Substitutions in a minibinder against 2,3,4,5-tetrahydropyridine-2,6-dicarboxylate N-acetyltransferase

Target sequence: MWFGAVLRGDNEPITIGEESNVQDGSVLHTDPGFALTVGSRVTIGHQAMLHGCTVGEGSLIGIQAVILNGARIGRNCLVGAGALVTEGKQFPDGVLIVGSPARVVRELDAQAIAAMHANTQHYVERAKRFAHELQLIHS

Starting binder sequence: SMLVDVDGVMVAMQLFRDEDGRLMLAVQVGNERRNVEAAAEPRTVRVEDVTVEVRRRDGMVTIRAHR

A model of the two together, with the target as the first chain:
């Protein structure tokens, strides 16, 4: 018999791919039946709220965006600042998603996606430096 | 760092690499802070009344928490 967190369905797992960053003030939450999955190389901007949703690899979640249970953001998407992605909403890869309620406003071209990836890499490098310096201060 | 809502208790968590390059999860509830390695085998830590399990597999870190 399999025991542990899985048998407690009201505390679904949070999964985050490597080289992703979750900026300060963001809140991650799950509900029964709604695990939270964030792919690799994703930036989640300040004060975002993610509830039981899926965010594809390489996407950028704008400052103060809210993504609700069952929503799916594809790979390499840009969710605009303050967007409200309502429950169960599904978005394909490579699109710009804005508004409250959120909708696709256009496809992102390769240059836009590359700029998003470069931005995420900068946060990854900054986070490594800050965490190292913080450890030195507290040790 | 990120905030994780565990049954109404906000838990601060931060992924970082230690001096040996190991991927670690810092977990803080109130004034108590513990670190746990995100390893291939699930590892568990208790901070105040919150239990946190973390595992790293295939480039993904999975976190489960409960009170």
């Amino acid at each position: 018999m399999w025991f542990g967190a899985v048998l407690r369905g009201d505390n679904e797992p949070i999964t985050i791919g490597e080289e992703s960053n979750v900026q300060d003030g963001s809140v991650l939450h799950t509900d029964p039946g709604f695990a939270l999955t964030v792919g690799s190389r994703v930036t989640i901007g300040h004060q975002a709220m993610l509830h039981g949703c899926t965010v594809g690899e390489g996407s950028l979640i704008g400052i103060q965006a809210v993504i609700l249970n069952g929503a799916r953001i594809g790979r390499n998407c840009l969710v605009g600042a303050g967007a409200l992605v309502t429950e169960g909403k599904q978005f394909p890869d490579g699109v710009l998603i804005v508004g409250s309620p959120a909708r696709v406003v256009r496809e992102l071209d390769a240059q836009a996606i590359a700029a998003m990836h470069a931005n995420t890499q900068h946060y990854v490098e900054r986070a490594k430096r800050f965490a190292h310096e913080l450890q030195l201060i507290h040790s | 760092s990120m905030l994780v809502d565990v049954d109404g208790v906000m838990v601060a968590m931060q992924l970082f690499r230690d001096e040996d390059g190991r991927l670690m999860l810092a977990v803080q509830v109130g004034n108590e802070r513990r670190n746990v390695e995100a390893a291939a085998e699930p590892r568990t830590v208790r901070v105040e009344d919150v239990t946190v399990e973390v595992r790293r597999r295939d480039g993904m870190v999975t976190i489960r928490a409960h009170r």

Every structure, and the effect of every substitution, is a computed prediction rather than a measurement.

Problem: How does R64W, in the binder's seventh strand, compare with the starting design?

Solution: It scores above the start and becomes the running best. Arg64 lies against target Pro13, and Trp64 keeps that partner. A broad aromatic face probably suits the proline ring better than a flexible, charged chain does.

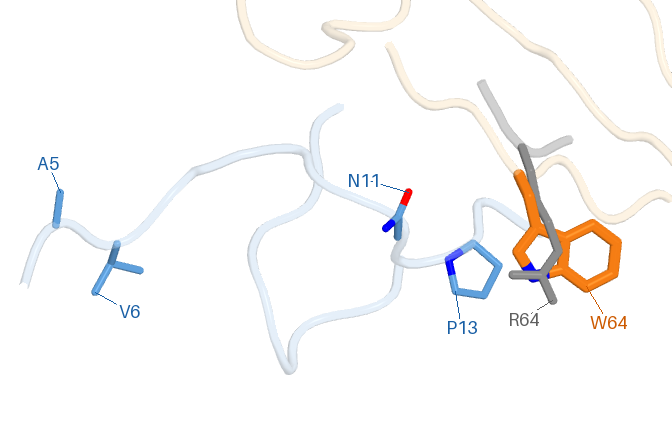
R64W, with the old side chain in gray, the new one in orange, and target Ala5, Val6, Asn11 and Pro13 in blue. The close-ups each come from a single predicted structure, whose polar contacts are dashed; a bond that most other predictions lack is treated as absent in the text.

Problem: What does R34K, in the fourth strand, do to the running best?

Solution: Predicted binding is about the same, so Arg34 stays. Both side chains are positive, and neither holds a lasting contact with the target. Elsewhere, binder His66 settles against target Arg8, without evident benefit.

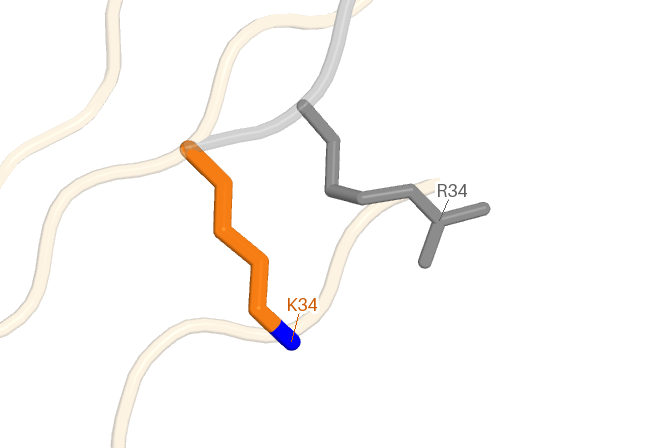
R34K, with no target residue near enough to draw.

Problem: How does a candidate with V4A, in the first strand, fare?

Solution: It scores far below the running best. Val4 rests against target Ile14, whereas the alanine candidate has no reliably predicted binding arrangement. Removing valine's branches plausibly leaves a gap in a hydrophobic contact.

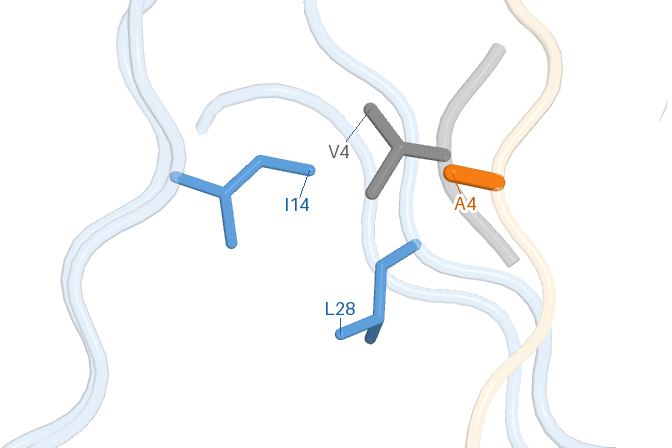
V4A beside target Ile14 and Leu28.

Problem: What follows from lengthening a loop side chain with D7E?

Solution: The candidate scores level with the running best and is set aside. Asp7 has no consistent target partner here, and Glu7 only grazes target Asn11. The extra reach, with the same charge, seems to add little.

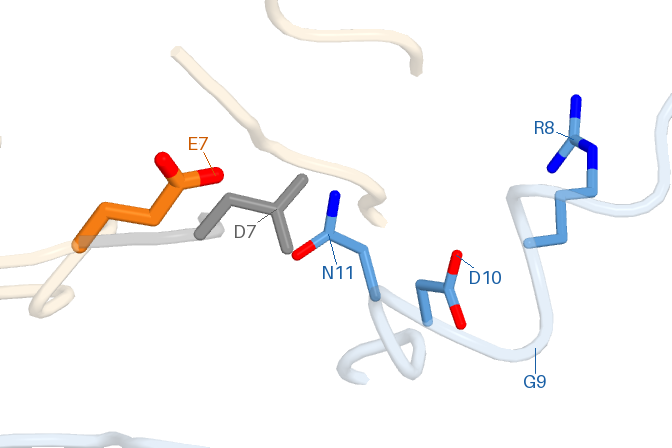
D7E near target Arg8, Gly9, Asp10 and Asn11.

Problem: What happens when V4Y puts an aromatic ring in the first strand?

Solution: Predicted binding is much weaker. Val4's fit against target Ile14 gives way to a complex that cannot be modelled with confidence. Since both alanine and tyrosine fare badly, the site appears to need a hydrophobic side chain close to valine in size.

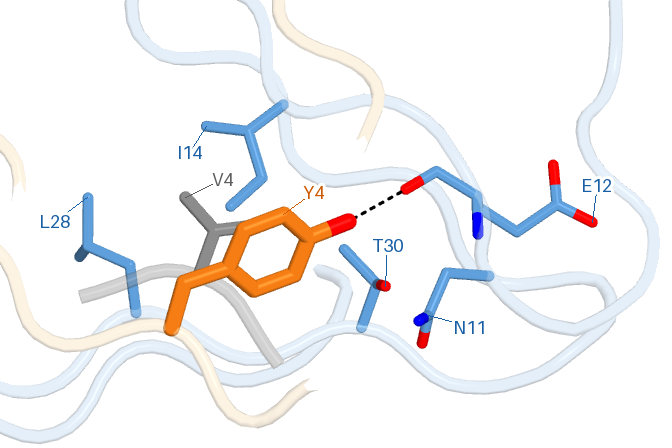
V4Y among target Asn11, Glu12, Ile14, Leu28 and Thr30.

Problem: How does A65S, in the seventh strand, affect the design?

Solution: This candidate is expected to be a stronger binder and becomes the running best, keeping Trp64. Ala65 merely brushes target Asn11, while Ser65 makes a hydrogen bond with it that involves the backbone. That bond may secure the strand's end, outweighing binder Met60's lost contact with target Ile16.

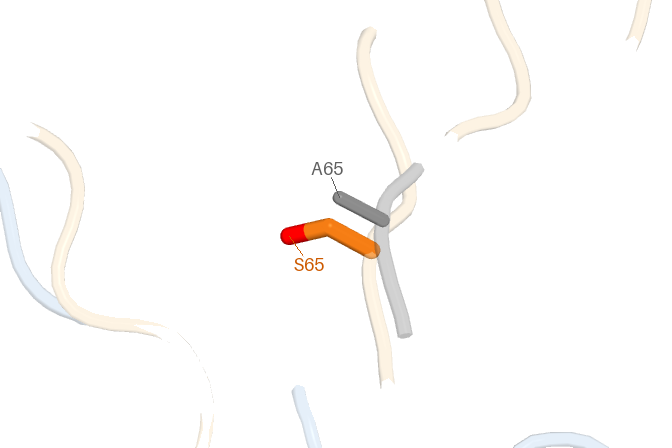
A65S, with no target residue close enough to appear.

Problem: Where does V6A, in the first strand, place the candidate?

Solution: Far below the running best. Val6 makes only glancing contact with target Asn11, yet with Ala6 the binder's placement becomes uncertain. So light a contact does not explain the drop. Valine favors strands and may be supporting the binder's own fold.

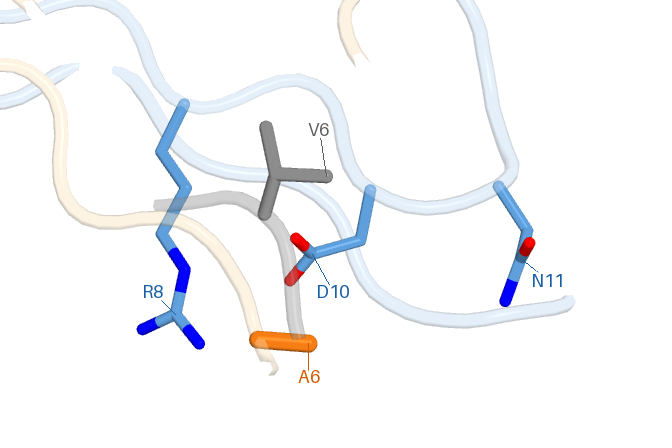
V6A near target Arg8, Asp10 and Asn11.

Problem: What is the effect of I63E in the seventh strand?

Solution: The candidate is expected to be a much weaker binder. Ile63 pairs backbone to backbone with target Ile14, but Glu63 yields no dependable model of the complex. Glutamate offers the same backbone groups, so the likely trouble is a charge placed in hydrophobic surroundings.

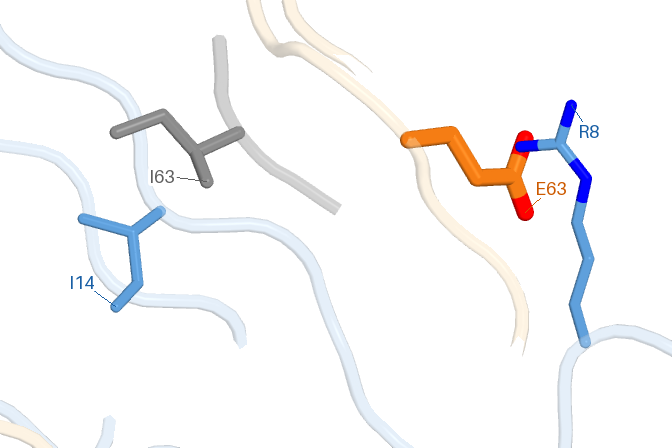
I63E laid onto the earlier design's pose, with target Arg8 and Ile14.

Problem: How does A12P, in the second strand, change the prediction?

Solution: Predicted binding is stronger, and Pro12 joins Trp64 and Ser65 in the running best. Neither Ala12 nor Pro12 stays in touch with the target, but binder Glu53 now lies against target Arg8. Proline restricts the backbone and may act indirectly through the binder's shape, though the contacts leave the cause open.

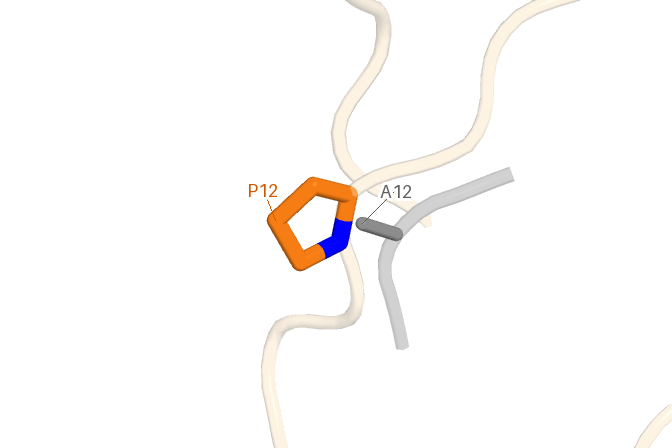
A12P, with no target residue within drawing range.

Problem: What comes of exchanging one aromatic for another with W64F?

Solution: It scores below the running best, so Trp64 stays. By now Trp64 lies against target Arg8 as well as Pro13. Phe64 instead meets target Trp2, Leu7, Asn11 and Glu12. Binder Glu53 and Arg55 lose their proximity to Arg8, and binder Thr62 loses its contact with Pro13. Tryptophan's larger ring system seems better at holding this arrangement together.

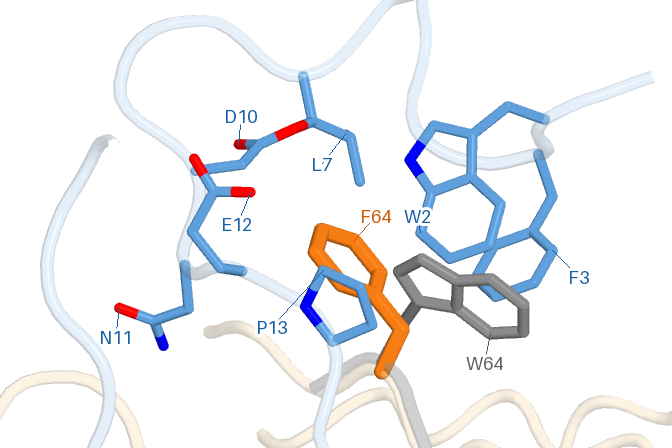
W64F with target residues including Trp2, Leu7, Asn11, Glu12 and Pro13.

Problem: How does the binder respond to R17M in its second strand?

Solution: Predicted binding is weaker, and Arg17 is retained. Arginine just reaches target Glu18, whereas methionine skims target Ala131. Both contacts are marginal, but losing a positive charge near the acidic Glu18 could account for the decline.

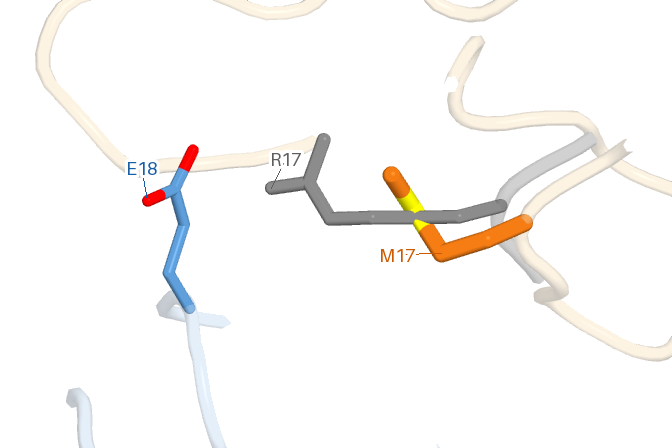
R17M beside target Glu18.

Problem: What does L3T, in the first strand, do?

Solution: It scores below the running best. Like Leu3, Thr3 forms backbone hydrogen bonds with target Ser26 and Leu28 and rests on Val27. The smaller, more polar threonine probably covers Val27 less well. Binder His66 also loses its contact with target Arg8, so the cost may not be entirely local.

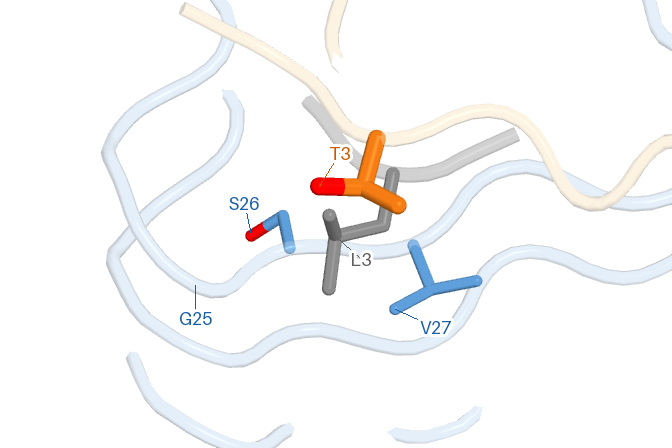
L3T alongside target Gly25, Ser26 and Val27.

Problem: How does I63F compare with the running best?

Solution: The two score about alike, and Ile63 stays. Phe63 preserves the backbone pairing with target Ile14 and adds side-chain packing against it, for no clear gain. Taken with I63E, this suggests that hydrophobic character matters here more than exact shape.

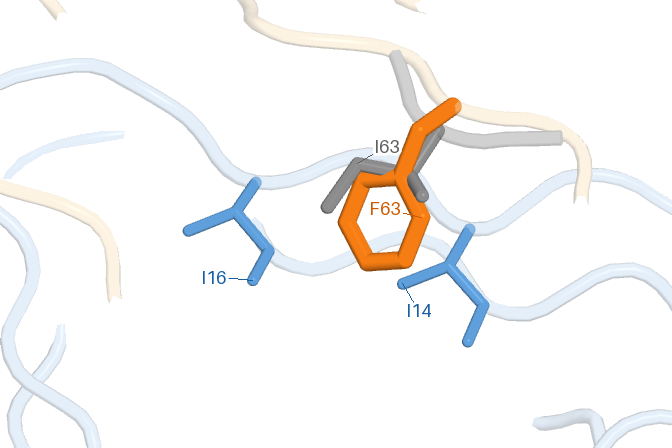
I63F next to target Ile14 and Ile16.

Problem: What results from S1L, at the binder's amino terminus?

Solution: The candidate is expected to bind far more weakly. Ser1 and Leu1 both make a backbone hydrogen bond with target Asp24, so the contacts do not explain the loss. A bulky, nonpolar side chain may simply be ill suited to this acidic loop.

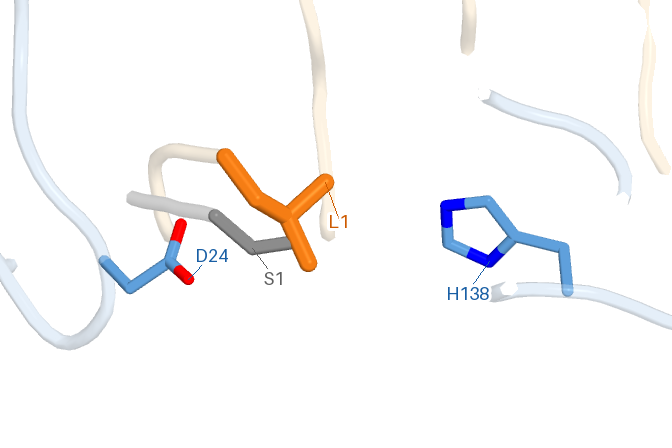
S1L with target Asp24 and His138.

Problem: How does M10T, in the second strand, turn out?

Solution: Predicted binding is essentially unchanged, and the running best keeps Met10. Methionine leans on target Val27, while the shorter threonine has no persistent partner. This contact appears dispensable, perhaps because binder Leu3 also covers Val27.

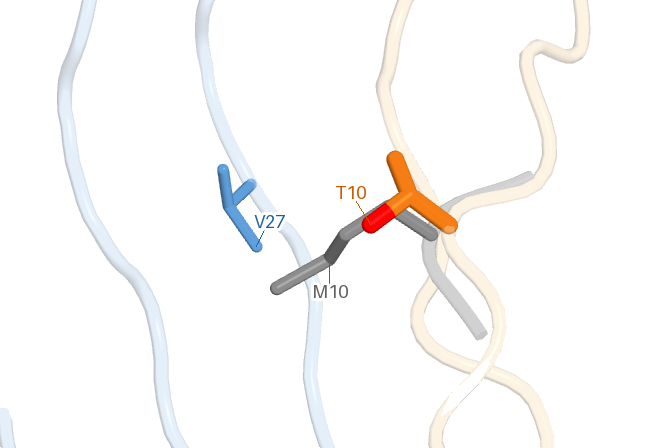
M10T near target Val27.

Problem: What does G59A do in the loop before the seventh strand?

Solution: It scores below the running best and is not kept. Ala59 retains glycine's backbone hydrogen bond with target Glu18 and adds packing against that residue, but binder Glu53 and Arg55 no longer sit by target Arg8. Glycine can adopt backbone angles that strain alanine, so the added methyl may disturb the loop and its neighboring strands.

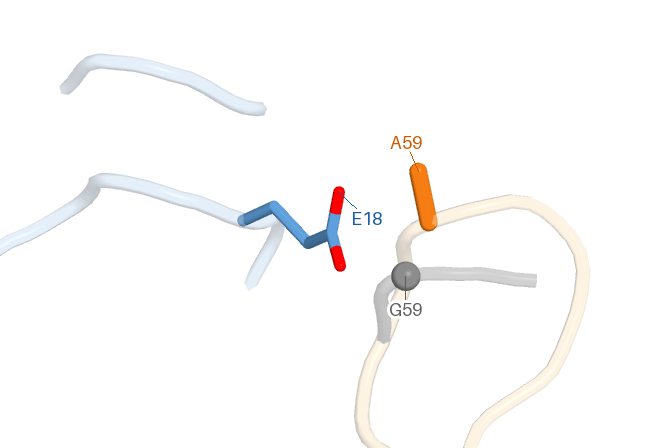
G59A beside target Glu18.

The best design overall carries R64W, A65S and A12P. It scores far above the start, and its interface is predicted with confidence.

Final binder sequence: SMLVDVDGVMVPMQLFRDEDGRLMLAVQVGNERRNVEAAAEPRTVRVEDVTVEVRRRDGMVTIWSHR

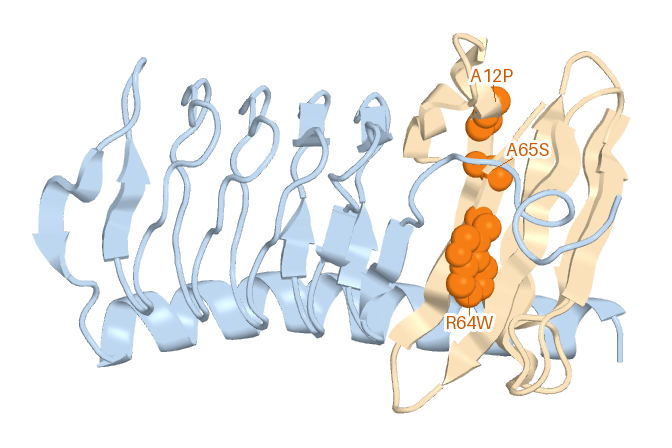
The whole final complex, with the target in pale blue, the binder in pale orange and the side chains that differ from the start as orange spheres.

For this target, the predictions favor a binder that pairs two strands with the target's backbone. In the first strand, Leu3 and Asp5 bond along target Ser26 and Leu28, with Asp5 also engaging His29. In the seventh strand and its preceding loop, Gly59, Val61 and Ile63 bond to target Glu18, Ile16 and Ile14.

Hydrophobic side chains of suitable size support this pairing: Met2 against target Ile16, Val22 and Leu28, leucine at position 3 over target Val27, valine at 4 against target Ile14, valine at 6, and isoleucine or phenylalanine at 63. Tryptophan is favored at 64, against target Pro13 and Arg8, as is serine at 65, by target Asn11. Binder Glu53 and Arg56 supply salt bridges to target Arg8 and Glu18. The predictions also prefer serine at 1, proline at 12, arginine at 17 and glycine at 59, while positions 7, 10 and 34 tolerate the substitutions tried.

The changes predicted to cost most are shrinking Val4 or Val6, enlarging Val4 to tyrosine, putting a negative charge at 63 and placing leucine at 1. Added packing alone does not ensure stronger predicted binding, as I63F and G59A show.